Biochemist: The target is a bacterial nucleotidyltransferase family protein: MDSALDVTLALAATFERLDVPYLVGGSLASSLYGEPRSTQDVDFVAFLEPDHVAPLVASIEKDFYVDLDRVRRAVARKASFNALHLKTMFKADVFVPERTPSSLREMSRRRRVELAPDKAIWVASAEDVVLQKLVWYRKGNEVSDRQWRDVLSVLEVGGAKLDDEYLDESASELGVADLLERARRRTD

The starting design is a 66-residue minibinder: ELDSDELWEKYRPKFKELYKLLEKGGNKDLLKEFKKALMRFGDSHDPEDLAFFVKVFEDFLKEVKR

Co-folded model of the target and the binder:
């Protein structure tokens, strides 16, 4: 297991075995909808519940360093936790959202993507990738050229196929409508 | 300026090297503390914490190897 993609596949398989709704975001998702590039990120959104904590940790702890108490707290508080892949030191970030109309909509919009024969995963929609990265870009003080370029790539490649009404409404709800407008001006 | 994920990506090869050295050294308590420190700084939104951690641990390993 030598790549961020391999680490992502291993965790996705675990969530599927445990019947945990999940999606993959980050650079892997944006590479699928924009210009392809090597992904270095391992990012998940997962609807984990308290009864998933013990079997999740037991399933991955041979290959990952993961702190049971941190996972338990993250799930209880609807926060996030890390799992550190020991052989590669890739860090997987798992976000546990509150079940809101917004997070349920994001999960319902996930896309099944076949990466190889018999190796498919759930990935955020192209629109939700843009929205996720705009939120993260703002939280990161709007300095990450890589996050910004990923947004531009998805908007440019997606073009008219993107649901602009959904993007506009969701960006307003998330407080990133100004960033979405800026990104659109850069892609014309 | 790099965000937390970009900084992690930059230092990942060094973290991998340090892990291998600590694992080979056989000090289970030190290895445990290293993994905890990485997890804690991986949660941080302050990239200076991550860079500081790498420097401190590199210095520690030089002392152990002497």
């Amino acid at each position: 297991m030598d790549s961020a993609l391999d680490v992502t596949l291993a965790l996705a398989a675990t969530f599927e075995r445990l019947d945990v709704p999940y999606l993959v975001g980050g650079s892997l998702a944006s590479s699928l909808y924009g210009e392809p590039r090597s992904t270095q990120d391992v990012d998940f959104v997962a609807f984990l519940e308290p009864d998933h904590v013990a079997p999740l940790v037991a399933s991955i702890e041979k290959d990952f360093y993961v702190d049971l108490d941190r996972v338990r707290r993250a799930v209880a508080r609807k926060a996030s936790f890390n799992a550190l892949h020991l052989k590669t030191m890739f860090k997987a970030d798992v976000f546990v959202p509150e079940r809101t109309p917004s997070s349920l909509r994001e999960m319902s919009r996930r896309r099944r993507v076949e990466l190889a024969p018999d190796k498919a995963i759930w990935v955020a929609s192209a629109e939700d990738v843009v929205l996720q990265k705009l939120v993260w870009y703002r939280k990161g003080n709007e300095v990450s050229d890589r996050q910004w370029r990923d947004v531009l790539s998805v908007l440019e490649v997606g073009g008219a196929k993107l649901d602009d009404e959904y993007l506009d409404e969701s960006a307003s709800e998330l407080g990133v409508a100004d960033l979405l407008e800026r990104a659109r001006r850069r892609t014309d | 300026e790099l965000d937390s994920d970009e900084l992690w990506e930059k230092y990942r090869p060094k973290f991998k090297e340090l892990y291998k050295l600590l694992e080979k050294g056989g000090n289970k308590d030190l290895l445990k503390e290293f993994k905890k420190a990485l997890m804690r700084f991986g949660d941080s939104h302050d990239p200076e914490d991550l860079a500081f951690f790498v420097k401190v641990f590199e210095d520690f390993l030089k002392e152990v190897k002497r």

Where do they meet?

Structural biologist: Binder helices 1 and 2 cover a patch of target strands and loops, including Tyr65, Leu84, Leu86 and Met89, along with the target's positively charged Arg70, Lys91 and Arg146. All the structures and binding effects here come from computation, not measurement.

Biochemist: Would the binder's Arg12Phe variant bind better or worse than the starting design?

Structural biologist: Far worse, by prediction. Arg12, on helix 1, hydrogen-bonds to the backbone of target Thr88 and rests against target Met89 and Phe90. Phenylalanine cannot donate that bond, which may be why the variant has no reliable placement on the target. The starting design remains the running best.

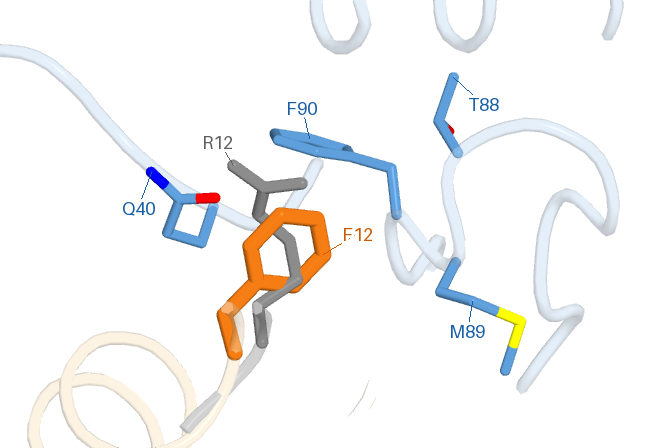
Arg12Phe beside target Gln40, Thr88, Met89 and Phe90, with the old side chain gray, the new one orange and target residues blue. Only one of the repeated predictions is pictured each time, with dashes for its possible hydrogen bonds; some don't hold up in repeat predictions, and the text doesn't count them.

Biochemist: If we swap in Gly25Ser and Asp43Asn, does the binder hold on any differently?

Structural biologist: Yes, it is predicted to lose much of its hold, and no clear binding mode emerges. Gly25, on helix 1, has no lasting target contact, whereas Asp43, on helix 2, forms a salt bridge with target Arg70 and a hydrogen bond with target Asn82. Losing that charge is a plausible cause, though the substitutions are not separated.

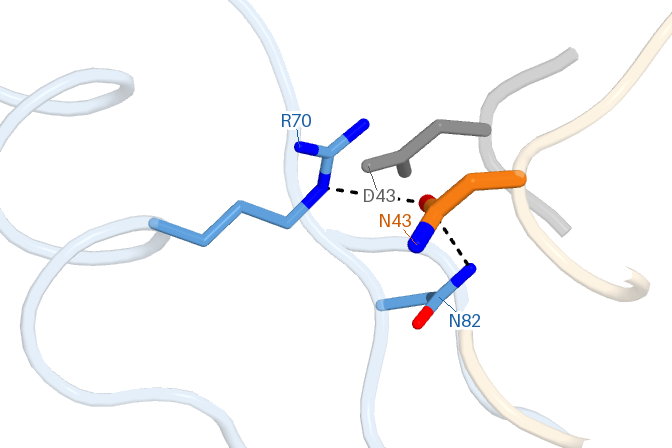
Asp43Asn with target Arg70 and Asn82.

Biochemist: Do Tyr19Leu, Phe34Tyr and Gly42Glu improve complementarity at the interface?

Structural biologist: No, predicted binding worsens sharply, leaving the complex uncertain. Tyr19, on helix 1, lies against target Leu86 and Met89. On helix 2, Phe34 has no steady partner and Gly42 just grazes target Asn82 and Lys91. Leucine may cover less surface, or glutamate may crowd a tight spot, but none of these substitutions can be blamed alone.

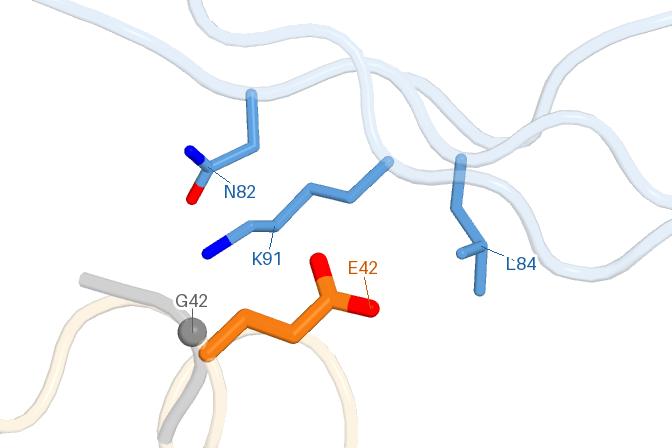
Gly42Glu with target Asn82, Leu84 and Lys91.

Biochemist: Is the Glu6Gln variant worse at binding than the running best?

Structural biologist: Yes, far worse in the prediction, with no dependable docking. Glu6, on helix 1, leans on target Arg146 and forms a salt bridge with it. Glutamine keeps the size but removes the charge, so this design seems to benefit from an acid there.

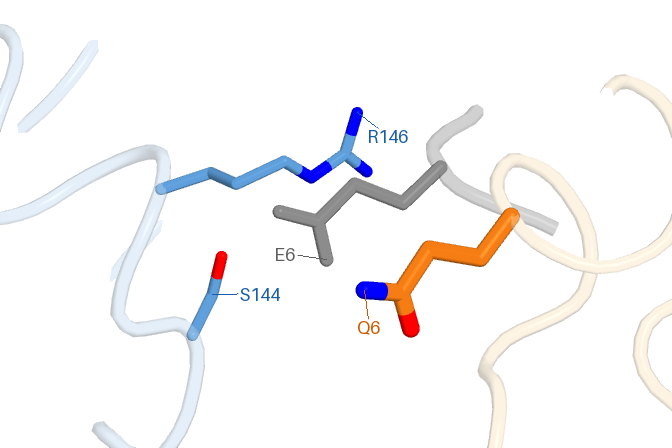
Glu6Gln with target Ser144 and Arg146.

Biochemist: Would Glu6Trp with Arg12Ile bind better or worse?

Structural biologist: The computed binding is much worse, and the binder's position is unresolved. These side chains can supply neither the salt bridge to target Arg146 nor arginine's bond to the target Thr88 backbone, and either loss could matter. We still have the starting design.

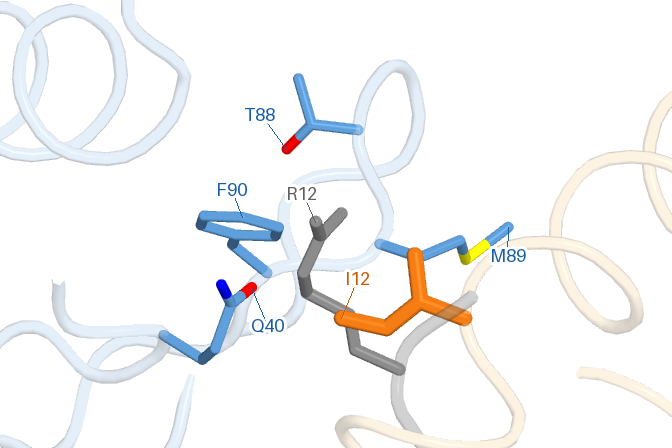
Arg12Ile with target Gln40, Thr88, Met89 and Phe90.

Biochemist: If we swap in Met39Tyr, does the hold change?

Structural biologist: Yes, it is predicted to hold on better. Met39, on helix 2, touches target Tyr65, Arg70 and Asn82. Tyrosine keeps those partners, reaches target Val66, Asp67 and Leu84, and hydrogen-bonds to the Asn82 backbone. A broad ring with a polar tip probably suits this mixed surface. Binder Asp43 loses its bond to Asn82 and binder Glu6 lets go of target Arg146, so that salt bridge is apparently not always needed. Met39Tyr is carried forward.

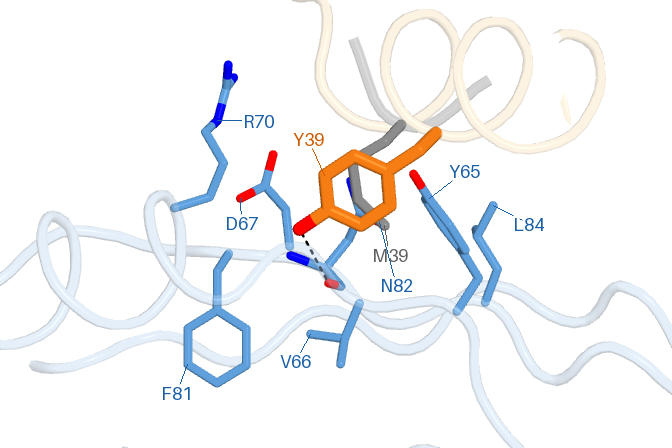
Met39Tyr with target Tyr65, Val66, Asp67, Arg70, Asn82 and Leu84.

Biochemist: Do Glu9Lys, Arg12Phe and Lys35Thr improve the fit?

Structural biologist: No, modelled binding falls steeply, without a trustworthy arrangement. Glu9, on helix 1, touches target Gln40 and pairs with target Arg146, which lysine would likely repel. Arg12 now bonds to Gln40 as well as target Thr88, and Lys35, on helix 2, lies on target Tyr65 and Leu86. Arg12Phe is damaging alone in the starting design, so the others' share is unclear.

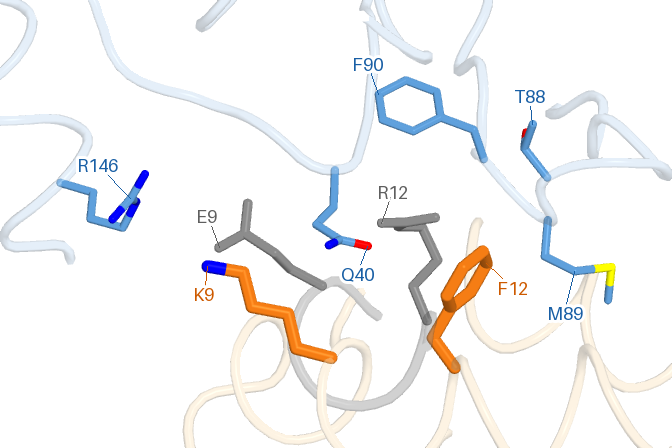
Arg12Phe and Glu9Lys with target Gln40, Thr88, Met89, Phe90 and Arg146.

Biochemist: Is a variant with Arg12Val, Lys16Tyr and Gly42Ser worse than the running best?

Structural biologist: Yes, it is expected to bind far worse. Val12 touches only target Gln40, giving up arginine's hydrogen bonds and its contact with target Met89 and Phe90. Further along helix 1, Lys16 meets target Thr88 and Met89, while tyrosine keeps only Met89. Ser42 gains hydrogen bonds to target Asn82 and contact with target Leu84, and the binder's N-terminus reaches target Val143, Ser144 and Gln147. Those gains apparently cannot offset the losses around Thr88.

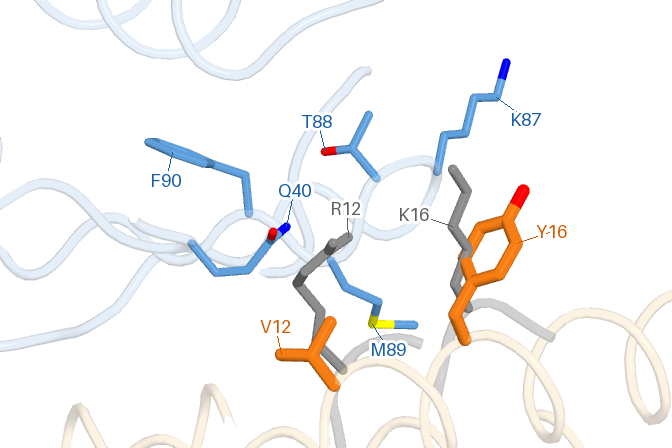
Arg12Val and Lys16Tyr with target Gln40, Lys87, Thr88, Met89 and Phe90.

Biochemist: Would Phe15Met bind better or worse?

Structural biologist: Worse, by prediction, so Phe15 stays. Both side chains reach target Met89 from helix 1, so the contacts do not explain the difference. A rigid ring may offer firmer support than a flexible chain.

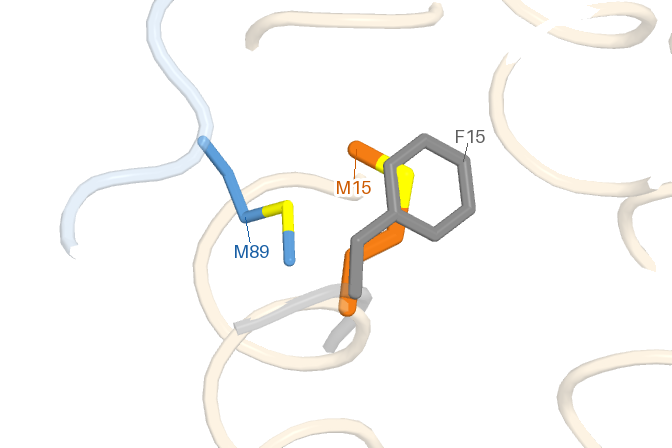
Phe15Met with target Met89.

Biochemist: With Lys35Leu and Gly42Ala, does the binder hold on differently?

Structural biologist: Yes, its modelled hold improves. Leu35 keeps lysine's partners, target Tyr65 and Leu86, and plausibly suits these hydrophobic residues better. Where glycine only brushes the target, Ala42 nestles against Asn82 and bonds to it through its own backbone. Elsewhere, binder Glu6 regains target Arg146, binder Arg12 settles against target Thr88, and binder Leu38 leaves target Met89. Neither substitution gets sole credit, and both join the running best.

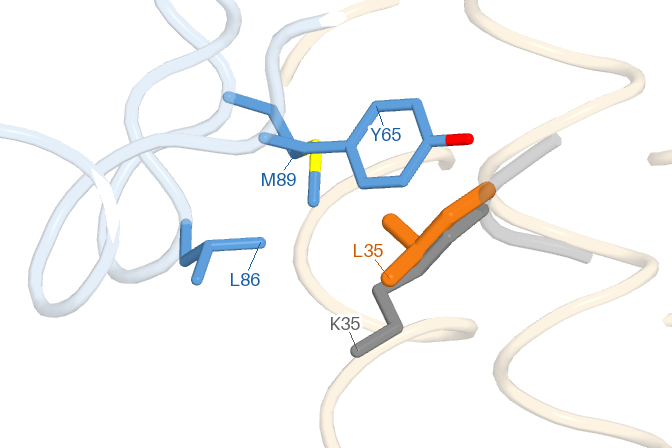
Lys35Leu with target Tyr65, Leu86 and Met89.

Biochemist: Do Trp8Ile and Arg12Met improve complementarity?

Structural biologist: No, predicted binding is far worse, with no convincing complex. Trp8, on helix 1, lies against target Leu84 and Lys91 and hydrogen-bonds to the target Met89 backbone, next to Arg12's bond to target Thr88. Neither new side chain can donate such a bond, so the binder probably loses its anchors on this stretch.

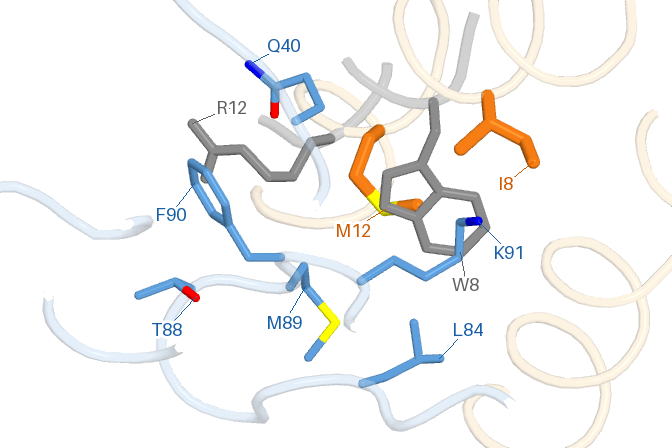
Arg12Met and Trp8Ile with target Leu84, Thr88, Met89, Phe90 and Lys91.

Biochemist: Is Gly25Ala with Leu50His worse at binding than the running best?

Structural biologist: No, it is predicted to be better, and both are kept. Neither position 25 nor position 50, on helix 3, steadily touches the target before or after, and binder Arg12 merely loses its packing against target Thr88. The contacts offer no explanation. Alanine might stabilize helix 1, but its effect is not isolated.

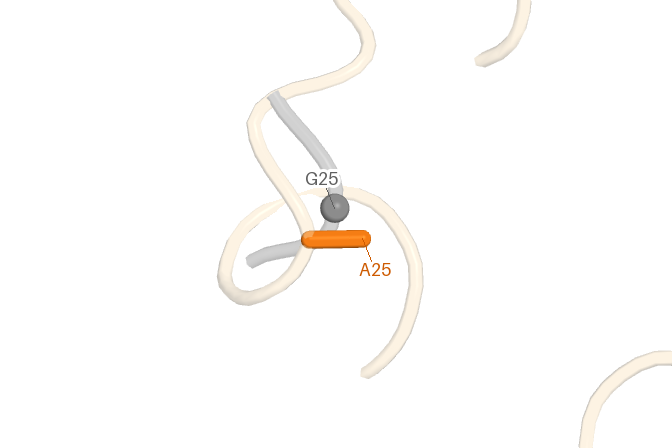
Gly25Ala, with no target residue near enough to draw.

Biochemist: Would Leu38Ile bind better or worse?

Structural biologist: Worse in the prediction, so Leu38 stays. From helix 2, leucine meets target Leu84. Isoleucine keeps that contact and adds target Met89, but binder Ala42 no longer rests on target Asn82. Branching nearer the backbone may disturb how the helix sits.

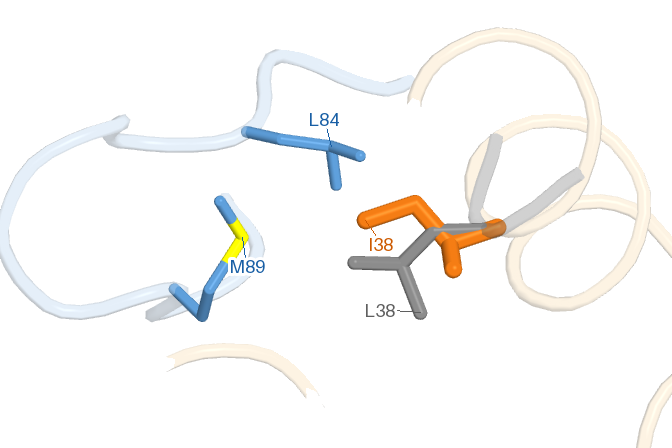
Leu38Ile with target Leu84 and Met89.

Biochemist: If we swap in Ser4Val, Leu18Ala and Lys65Arg, does the hold change?

Structural biologist: Yes, the computed hold is better, and this becomes the running best. Positions 4 and 18, on helix 1, and 65, on helix 3, make no persistent target contact in either form. Binder Asp5 is no longer close to target Asp41, which may ease repulsion, but the gain cannot be traced to any one substitution.

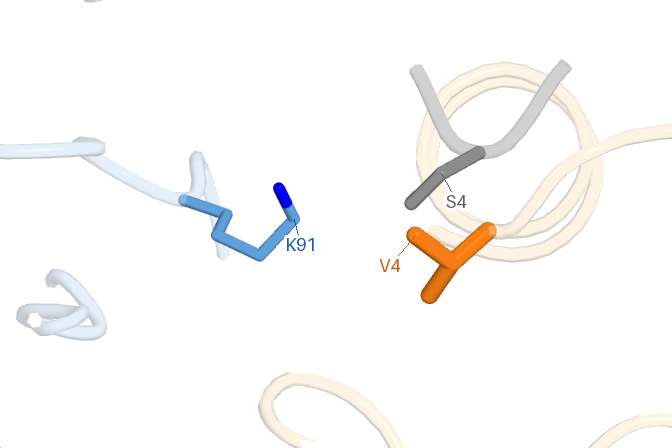
Ser4Val with target Lys91.

Biochemist: Does His45Asp improve the fit at the interface?

Structural biologist: No, predicted binding is about the same. Neither residue engages the target steadily from this binder loop, and His45 stays.

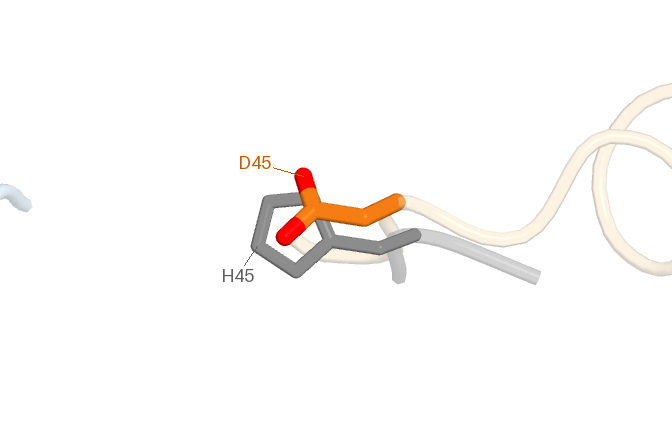
His45Asp, with no target residue close enough to show.

Biochemist: Is Arg12Asn with Lys16Ile worse than the running best?

Structural biologist: Yes, it is expected to bind far worse. Asn12 bonds to the backbone of target Thr88 and Met89 and touches target Gln40, but lacks arginine's bond to Gln40 and its packing against target Met89 and Phe90. Ile16 keeps lysine's partners, Thr88 and Met89, while binder Asp5 again approaches target Asp41. Backbone bonds alone may not replace arginine's long reach, though Lys16Ile could contribute.

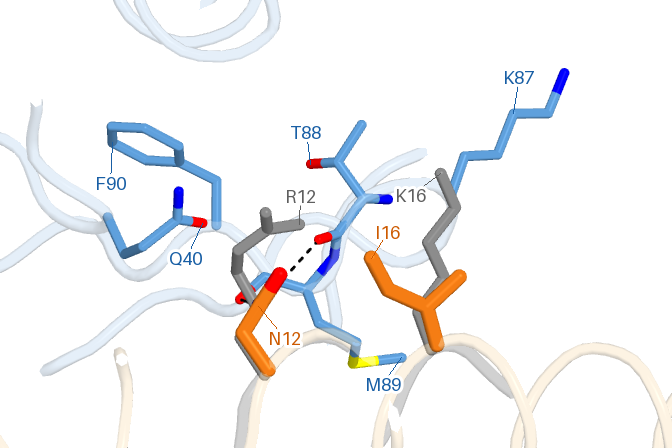
Arg12Asn and Lys16Ile with target Gln40, Lys87, Thr88, Met89 and Phe90.

Biochemist: Which design is best overall?

Structural biologist: The one carrying Ser4Val, Leu18Ala, Gly25Ala, Lys35Leu, Met39Tyr, Gly42Ala, Leu50His and Lys65Arg. It has a confidently modelled interface and is predicted to bind far better than the start: ELDVDELWEKYRPKFKEAYKLLEKAGNKDLLKEFLKALYRFADSHDPEDHAFFVKVFEDFLKEVRR

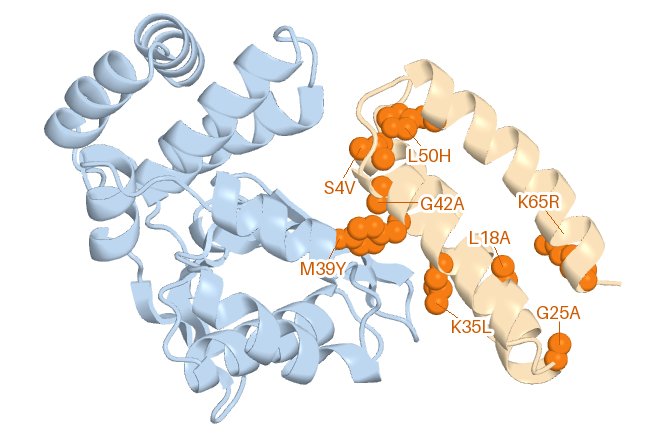
The final complex, with the target pale blue, the binder pale orange and side chains that differ from the start as orange spheres.

Biochemist: So what does this target want from a binder?

Structural biologist: On helix 1, the predictions favor large side chains that both pack and donate hydrogen bonds, as Trp8 and Arg12 do along target Thr88 to Lys91. Aromatic Phe15, with Lys16 and Tyr19, surrounds target Met89. On helix 2 they favor Tyr39, the only gain isolated to one substitution, and leucine at 38 against target Leu84. Hydrophobic Leu35 and small Ala42 are favored as a pair. The binder's acidic Asp5, Glu9 and Asp43 meet target Lys91, Arg146 and Arg70, respectively.

The predictions disfavor every variant that replaces Arg12, as well as methionine at 15 and isoleucine at 38. They also argue for keeping Trp8 and the acids at 6, 9 and 43, although of these only Glu6 is changed alone, and it is absent from the final interface.